Substitutions in a minibinder against dihydrofolate reductase

The target was dihydrofolate reductase from Pseudomonadota: MTLPLILVVAVADNGVIGRDNRLLWRLRTDLKRFRELTWGKPMIMGRKTFESIGKPLPGRATIVLTREPGFSAEGVHVARGWDEAVAMGQEIAVRMGADAVAVAGGAEIYALALPHVARIHLTQVHTAPEGDAIFPDFDRSAFTETRRSEHPKGADDEHPFTFIDFERRSRSRQG

Starting binder: MSEEEKEKEIAKKEEPILEEILKVLKKIQKKMKEEGVKDKKLIKKVDNKKHYVERKLTYIEISF

Co-folded model of the target and the binder:
Amino acid sequence: MTLPLILVVAVADNGVIGRDNRLLWRLRTDLKRFRELTWGKPMIMGRKTFESIGKPLPGRATIVLTREPGFSAEGVHVARGWDEAVAMGQEIAVRMGADAVAVAGGAEIYALALPHVARIHLTQVHTAPEGDAIFPDFDRSAFTETRRSEHPKGADDEHPFTFIDFERRSRSRQG
Amino acid sequence: MSEEEKEKEIAKKEEPILEEILKVLKKIQKKMKEEGVKDKKLIKKVDNKKHYVERKLTYIEISF
């Protein structure tokens, strides 16, 4: 039995997800949601995303997918290819008692994951900053929108945003 | 006490301090822009400090 992959992303209205490894926004409400969605799960991310976080997140198992020779970090699982990262994620998820493997950025990791993920937890951030990392296009028709929650700019959030959940469609029987 | 519980306790004390530092750094950046400061070294130094504080706060908030 293979556990689903779930993708978690915050993306600006213009598609930007990052800029030179700097934060584009700070949305405390979204950071709390990220923690809740990923808690107790293995999490696949790229090296740049890991380095921007700084160290492994407690309560999650960190898998860094990177081609960088010799990369290692204390408390981090390292994979050299997508298939290896997924296999690691599946094994770790079983041992942790998790119900999914989470995928966090960046853009390259999202591009590898998007054809395979069962769910996308997307935060649409209502701003259009300059940036050098873009969330990859994906086939929205392959997914059903299952939840939408609009959030005005709160005291702890720099911008208004919308949580949007997508779930991959089951294949229909040939009719 | 586990290392994660020790880290959580330190973060609890650090978070309000880091929030105040971030507020001050943002105010400094706004004032530098309003006054037309052009010193590239100073602009970058303030931006790097803000980035560092933002990363620490983000880590705390997605961790605990």

All structures and outcomes below were computed predictions, and none was confirmed by experiment.

Trial 1. Glu19→Leu/Leu22→Asn altered the binder's first helix, where Glu19 formed salt bridges with target Arg26 and Arg28, and Leu22 grazed that same Arg26. The pair was predicted to be tolerated, and the starting design remained the parent. Leu19 only brushed target Arg26, Asn22 made no lasting contact, and binder Lys26 lost its bridge to target Glu158, suggesting that these charge pairs were dispensable.

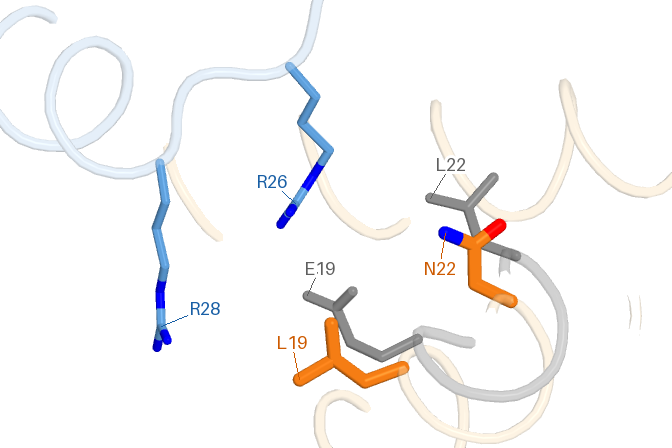
Glu19→Leu/Leu22→Asn, with old side chains in gray, new ones in orange, and target Arg26 and Arg28 in blue. In every panel, a dashed line is a polar contact in that particular model; only those that persist from model to model count as bonds in the text.

Trial 2. Arg55→Lys/Glu61→Tyr changed the second helix. Binder Arg55 had hydrogen-bonded to the backbone of target Ser52, while Glu61 paired with target Arg26 and Arg28 and lay against Leu31. The variant ranked level with the parent and was not kept. Binder Lys55 made only glancing contacts, and Tyr61 retained the packing without the salt bridges. A new backbone hydrogen bond from binder Phe64 to target Arg35 may have offset some of the loss.

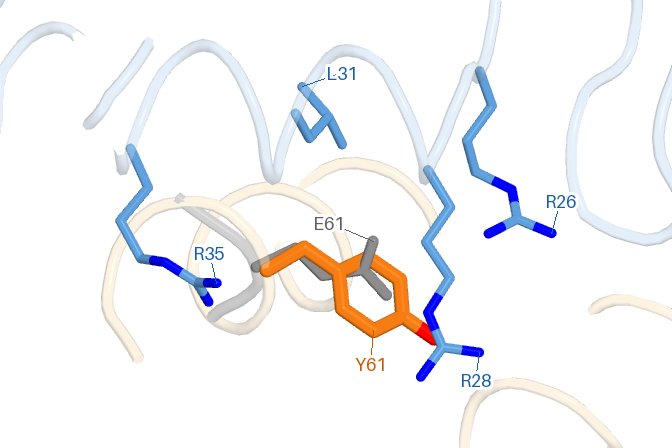
Glu61→Tyr beside target Arg26, Arg28, Leu31 and Arg35.

Trial 3. Glu61→Asp/Ile62→Met shortened the acid facing target Arg26 and Arg28 and replaced an isoleucine resting on target Leu31, Phe34 and Leu57. This design ranked better and became the parent. Asp61 preserved the salt bridges, Met62 extended the hydrophobic contacts to target Ile53, and the backbone bond to target Arg35 shifted from binder position 61 to Ser63. Flexible methionine may have fitted the nonpolar patch more fully, although neither substitution was tested alone.

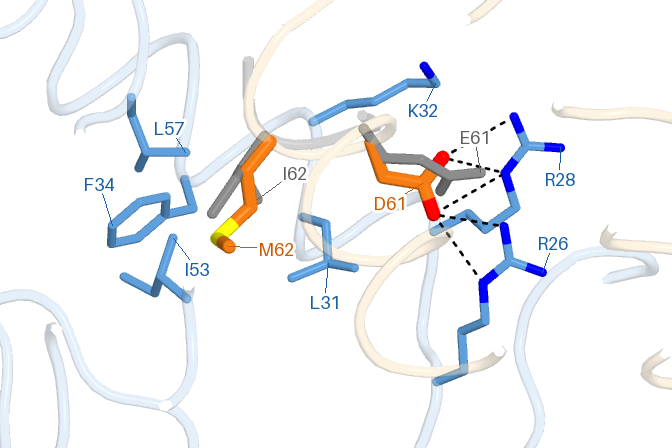
Glu61→Asp/Ile62→Met with target Arg26, Arg28, Leu31, Phe34, Ile53 and Leu57.

Trial 4. Arg55→Lys/Thr58→Asn replaced second-helix residues that leaned on target Ser52 and Leu31, respectively. Predicted to be advantageous, both substitutions were carried forward. The packing persisted, binder Lys55 hydrogen-bonded to the backbone of target Glu51, and binder Asn48 regained a bond to target Arg22. These polar contacts plausibly explained the gain.

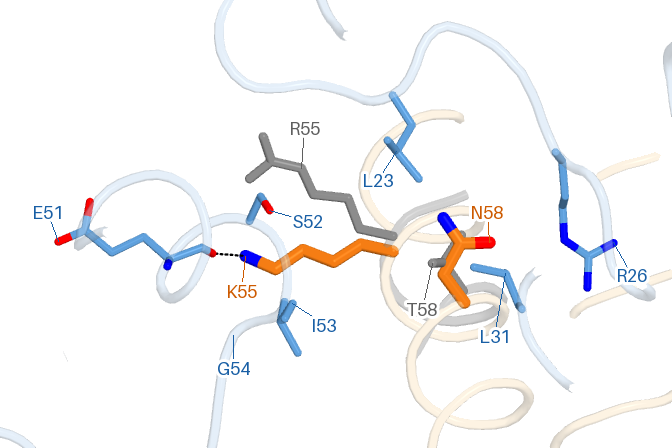
Arg55→Lys/Thr58→Asn near target Leu31, Glu51 and Ser52.

Trial 5. His51→Asp/Asp61→Leu added an acid where histidine lay against target Arg22 and removed the one paired with target Arg26 and Arg28. It ranked far worse than the parent. Asp51 bridged to target Arg22, but binder Asp47 and Asn48 lost their bonds to that arginine, and Leu61 offered only packing. The new charge pair apparently could not repay the polar contacts lost at both sites.

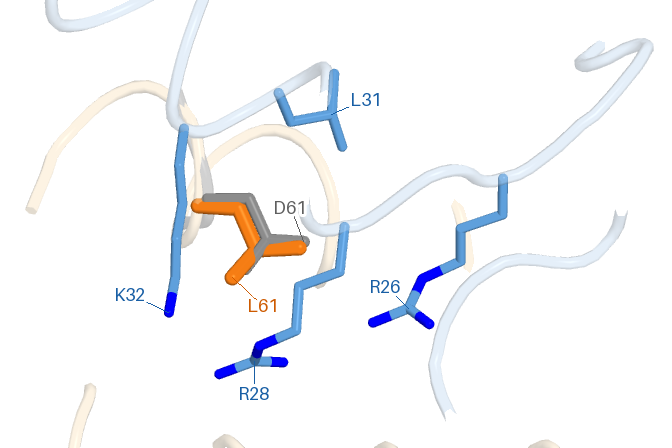
Asp61→Leu facing target Arg26, Arg28, Leu31 and Lys32.

Trial 6. Lys26→Arg/Ser63→Gln involved both helices. Binder Lys26 had paired with target Glu158, and Ser63 had touched target Pro58 while bonding through its backbone to target Arg35. The combination was predicted to be damaging. The new arginine kept the salt bridge, and Gln63 still met the proline but lost the backbone bond. A longer side chain may have disturbed the seating of the helix end.

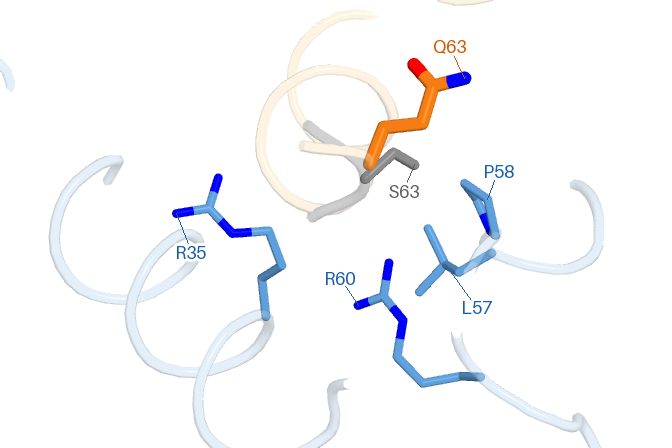
Ser63→Gln with target Arg35, Leu57, Pro58 and Arg60.

Trial 7. Glu15→Gln/Met62→Phe neutralized a first-helix partner of target Arg28 and placed a ring where methionine contacted target Leu31, Phe34, Ile53 and Leu57. The result ranked lower than the parent. Gln15 hydrogen-bonded to target Arg28, which lost its bridge to binder Glu19. Phe62 reached target Leu23, but both it and binder Tyr59 were out of contact with target Ile53, suggesting that the rigid ring fitted less well.

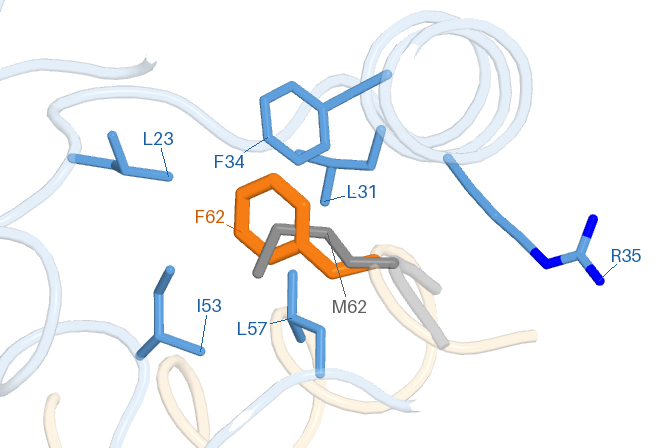
Met62→Phe among target Leu23, Leu31, Phe34, Ile53 and Leu57.

Trial 8. Met62→Ile/Phe64→Gln restored isoleucine at the hydrophobic patch and replaced the binder's terminal residue, which had skimmed target Arg35. The variant ranked worse. Ile62 fell short of target Ile53, binder Asp61 stopped packing against target Arg28, and Gln64 took over the backbone bond to target Arg35 from Ser63. This was consistent with methionine's reach being useful, without isolating it.

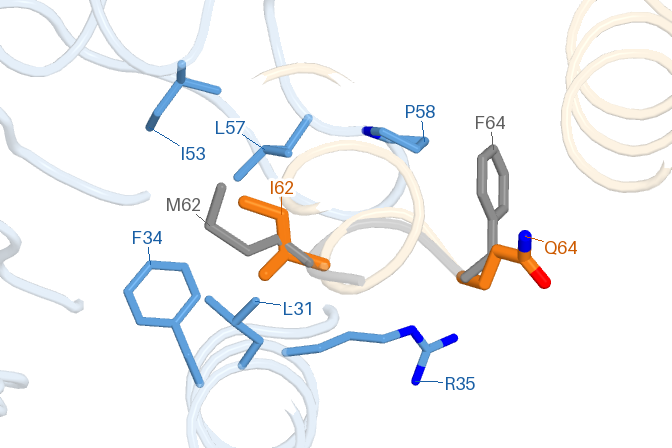
Met62→Ile/Phe64→Gln beside target Leu31, Phe34, Arg35, Ile53 and Leu57.

Trial 9. Lys26→Met/Ser63→Gln replaced the lysine paired with target Glu158 and the serine contacting target Arg35 and Pro58. These substitutions were predicted to be damaging. Met26 found no stable partner, and Gln63 again lacked the backbone bond, although binder Glu54 and Asn58 gained contacts. Gln63 was shared with trial 6, where the salt bridge survived, making it the likelier cause.

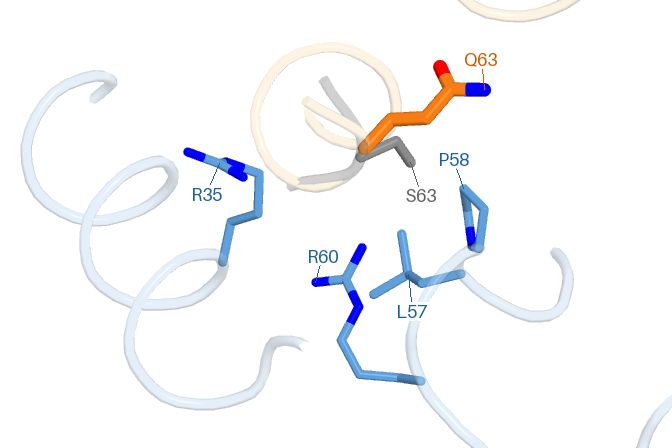
Ser63→Gln near target Arg35, Leu57, Pro58 and Arg60.

Trial 10. Asn58→Phe/Met62→Phe put rings on successive helical turns, where both old residues touched target Leu31 and methionine also reached Phe34, Ile53 and Leu57. The design ranked far lower. Phe58 added contact with target Leu23, but Phe62 missed target Ile53, and binder Tyr59 lost its bond to the backbone of target Pro56. Two bulky rings may have crowded this surface.

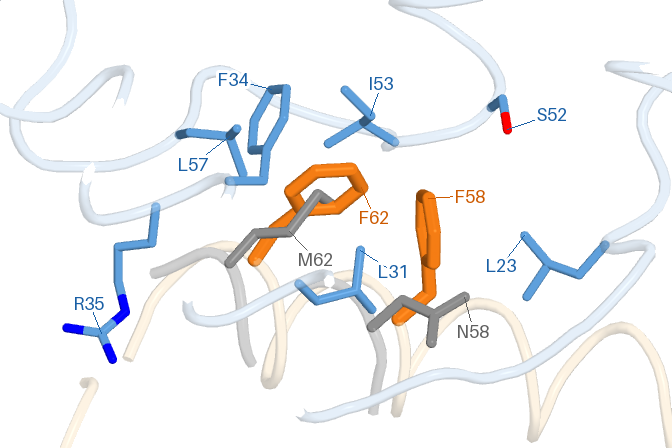
Asn58→Phe/Met62→Phe against target Leu23, Leu31, Phe34, Ile53 and Leu57.

Trial 11. His51→Leu/Phe64→Trp exchanged the histidine resting on target Arg22 and the terminal ring grazing target Arg35. The ranking was essentially unchanged, so the parent stayed. Leu51 spread across target Asn21, Arg22 and Leu23, and Trp64 met target Pro58, while binder Asn48 and Lys55 lost their hydrogen bonds. Added packing seemed to balance the polar losses.

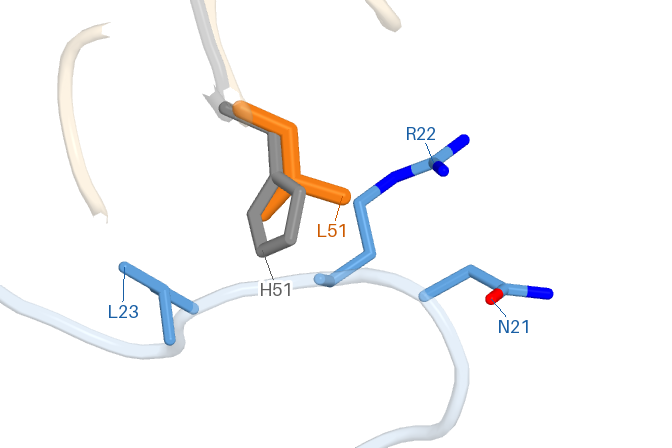
His51→Leu with target Asn21, Arg22 and Leu23.

Trial 12. His51→Phe/Phe64→Glu revisited the same sites, next to target Arg22 and Arg35. This pair ranked worse than the parent. Phe51 touched only target Arg22, which lost its bond to binder Asn48, and Glu64 made a backbone bond to target Arg35. Here the lost hydrogen bond may have lacked the compensating packing seen in trial 11.

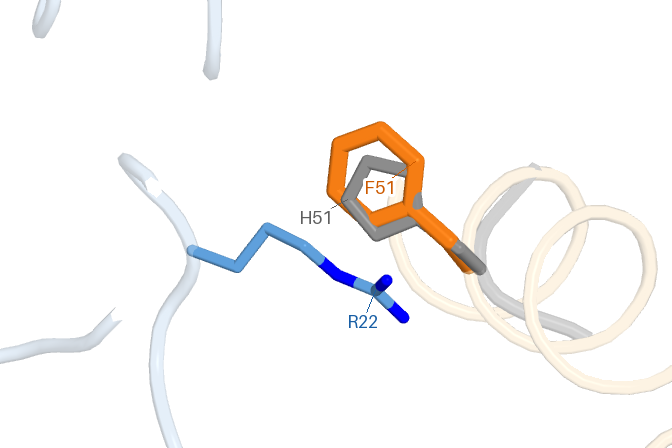
His51→Phe beside target Arg22.

Trial 13. Asn48→Gln/Tyr59→Met lengthened the second-helix amide bonded to target Arg22 and replaced a tyrosine that covered target Ile53, Lys55 and Leu57 while bonding to the Pro56 backbone. The change was predicted to be damaging. Gln48 had no consistent contact, and Met59 kept the packing partners without the hydrogen bond. Either the misplaced amide or the missing flat ring could have been responsible.

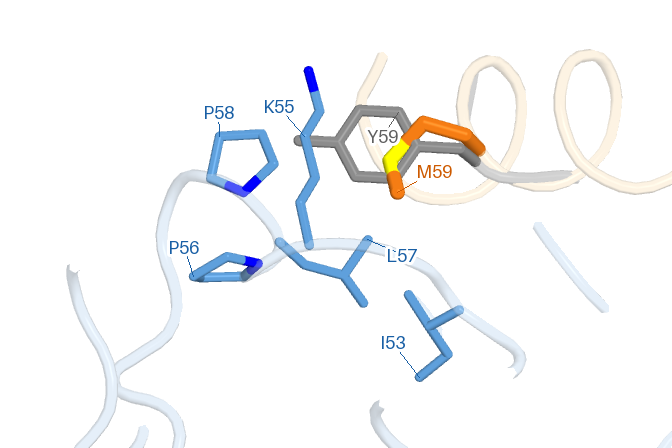
Tyr59→Met over target Ile53, Lys55, Pro56 and Leu57.

Trial 14. Asn48→Trp/Lys55→Tyr put aromatics at binder positions that had hydrogen-bonded to target Arg22 and the backbone of target Glu51. The variant ranked far worse. It could not be placed reliably on the target, so no contacts explained the result. Large rings may simply have been hard to accommodate at these polar sites.

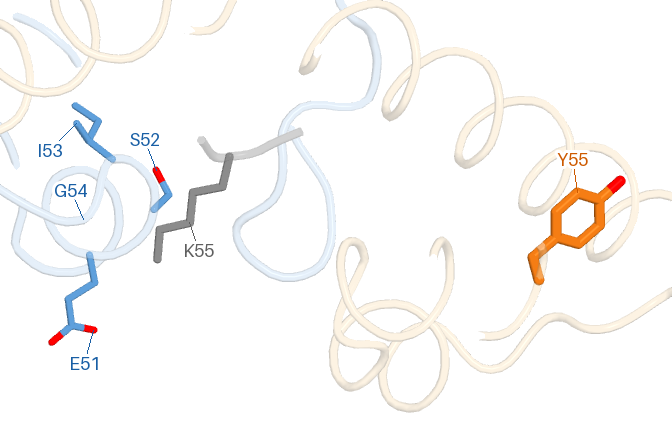
Lys55→Tyr, with the variant overlaid on the parent's pose, near target Glu51, Ser52, Ile53 and Gly54.

Trial 15. Glu4→Tyr/Glu15→Gln/Tyr59→Phe spanned both helices. Binder Glu4 had brushed target Trp39 and Pro58, Glu15 had paired with target Arg28, and Tyr59 had bonded to the backbone of target Pro56. The design ranked higher and became the parent. Tyr4 settled against target Trp39 and Pro58 and hydrogen-bonded to Arg35, Gln15 made only faint contacts, and Phe59 kept the ring's packing without the bond. Binder Glu54 and Asn58 also engaged target Leu23 and Arg26, respectively. The wider footprint of Tyr4 was a plausible source of the gain, though it was not isolated.

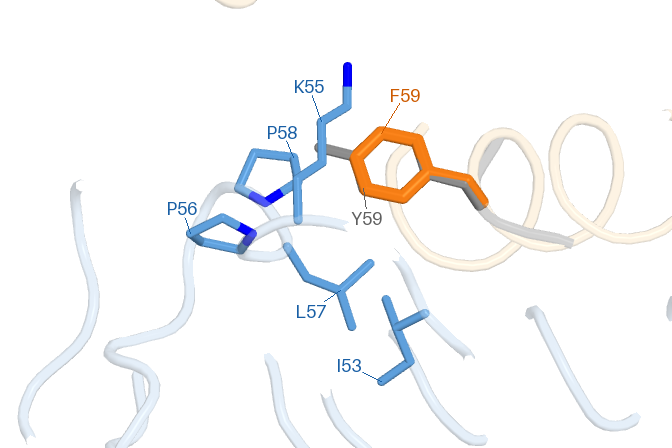
Tyr59→Phe with target Ile53, Lys55, Pro56 and Leu57.

Trial 16. Lys27→Glu/Glu35→Leu/Phe59→Tyr changed two first-helix residues lacking regular target contact and returned the hydroxyl to the ring lying on target Ile53, Lys55 and Leu57. The set was predicted to be tolerated but was not adopted. Binder Glu27 and Leu35 stayed unengaged, while Tyr59 recovered the bond to the backbone of target Pro56. That bond therefore appeared to add little.

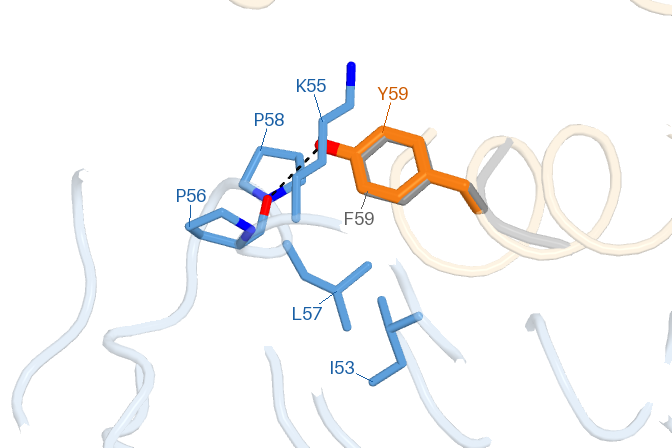
Phe59→Tyr against target Ile53, Lys55, Pro56 and Leu57.

Trial 17. Ser2→Thr/Asp61→Tyr altered a loop residue without a steady partner and the acid bridging target Arg26 and Arg28. It ranked lower than the parent. Thr2 remained unengaged, Tyr61 packed without salt bridges, and binder Glu19, Asn48 and Glu54 lost contacts. Removing the charge probably contributed, but tyrosine here had been tolerated in trial 2, so the cost seemed to depend on the surrounding sequence.

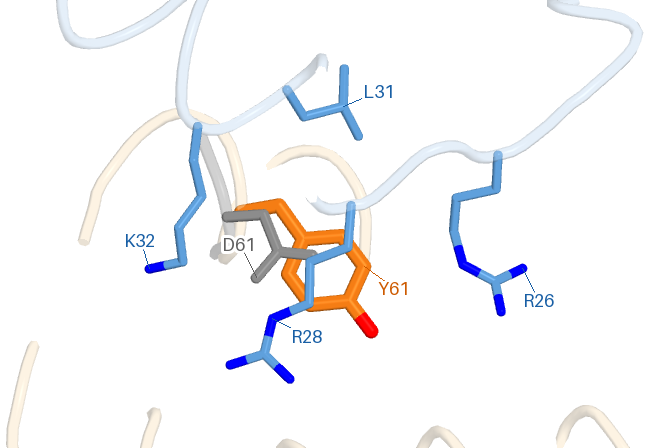
Asp61→Tyr facing target Arg26, Arg28, Leu31 and Lys32.

The best design came from trial 15 and carried Glu4→Tyr/Glu15→Gln/Arg55→Lys/Thr58→Asn/Tyr59→Phe/Glu61→Asp/Ile62→Met. It ranked far better than the start, with a confidently predicted interface.

Final binder: MSEYEKEKEIAKKEQPILEEILKVLKKIQKKMKEEGVKDKKLIKKVDNKKHYVEKKLNFIDMSF

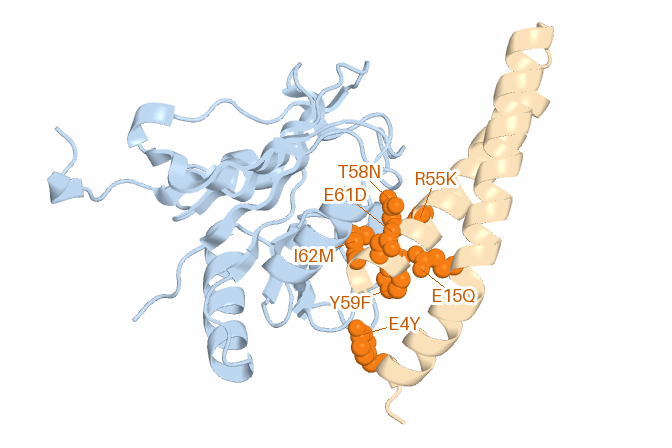
The final complex, with the target in pale blue, the binder in pale orange and side chains that differ from the start as orange spheres.

The predictions favored a binder whose second helix presented a hydrophobic center with polar edges. At the center, they preferred flexible Met62 against target Leu31, Phe34, Ile53 and Leu57, beside either phenylalanine or tyrosine at binder position 59. At the edges, the best design paired Asp61 with target Arg26 and Arg28, gathered Asp47, Asn48 and His51 around target Arg22, and used its Lys55 and Asn58 for hydrogen bonds. Small Ser63 and aromatic Tyr4 both engaged target Arg35 and Pro58.

The predictions disfavored variants with phenylalanine at binder position 62, especially alongside another at 58, as well as those with glutamine at 63, large rings at both 48 and 55, or leucine or tyrosine in place of Asp61. Because substitutions were always combined, each single-position preference remained an inference.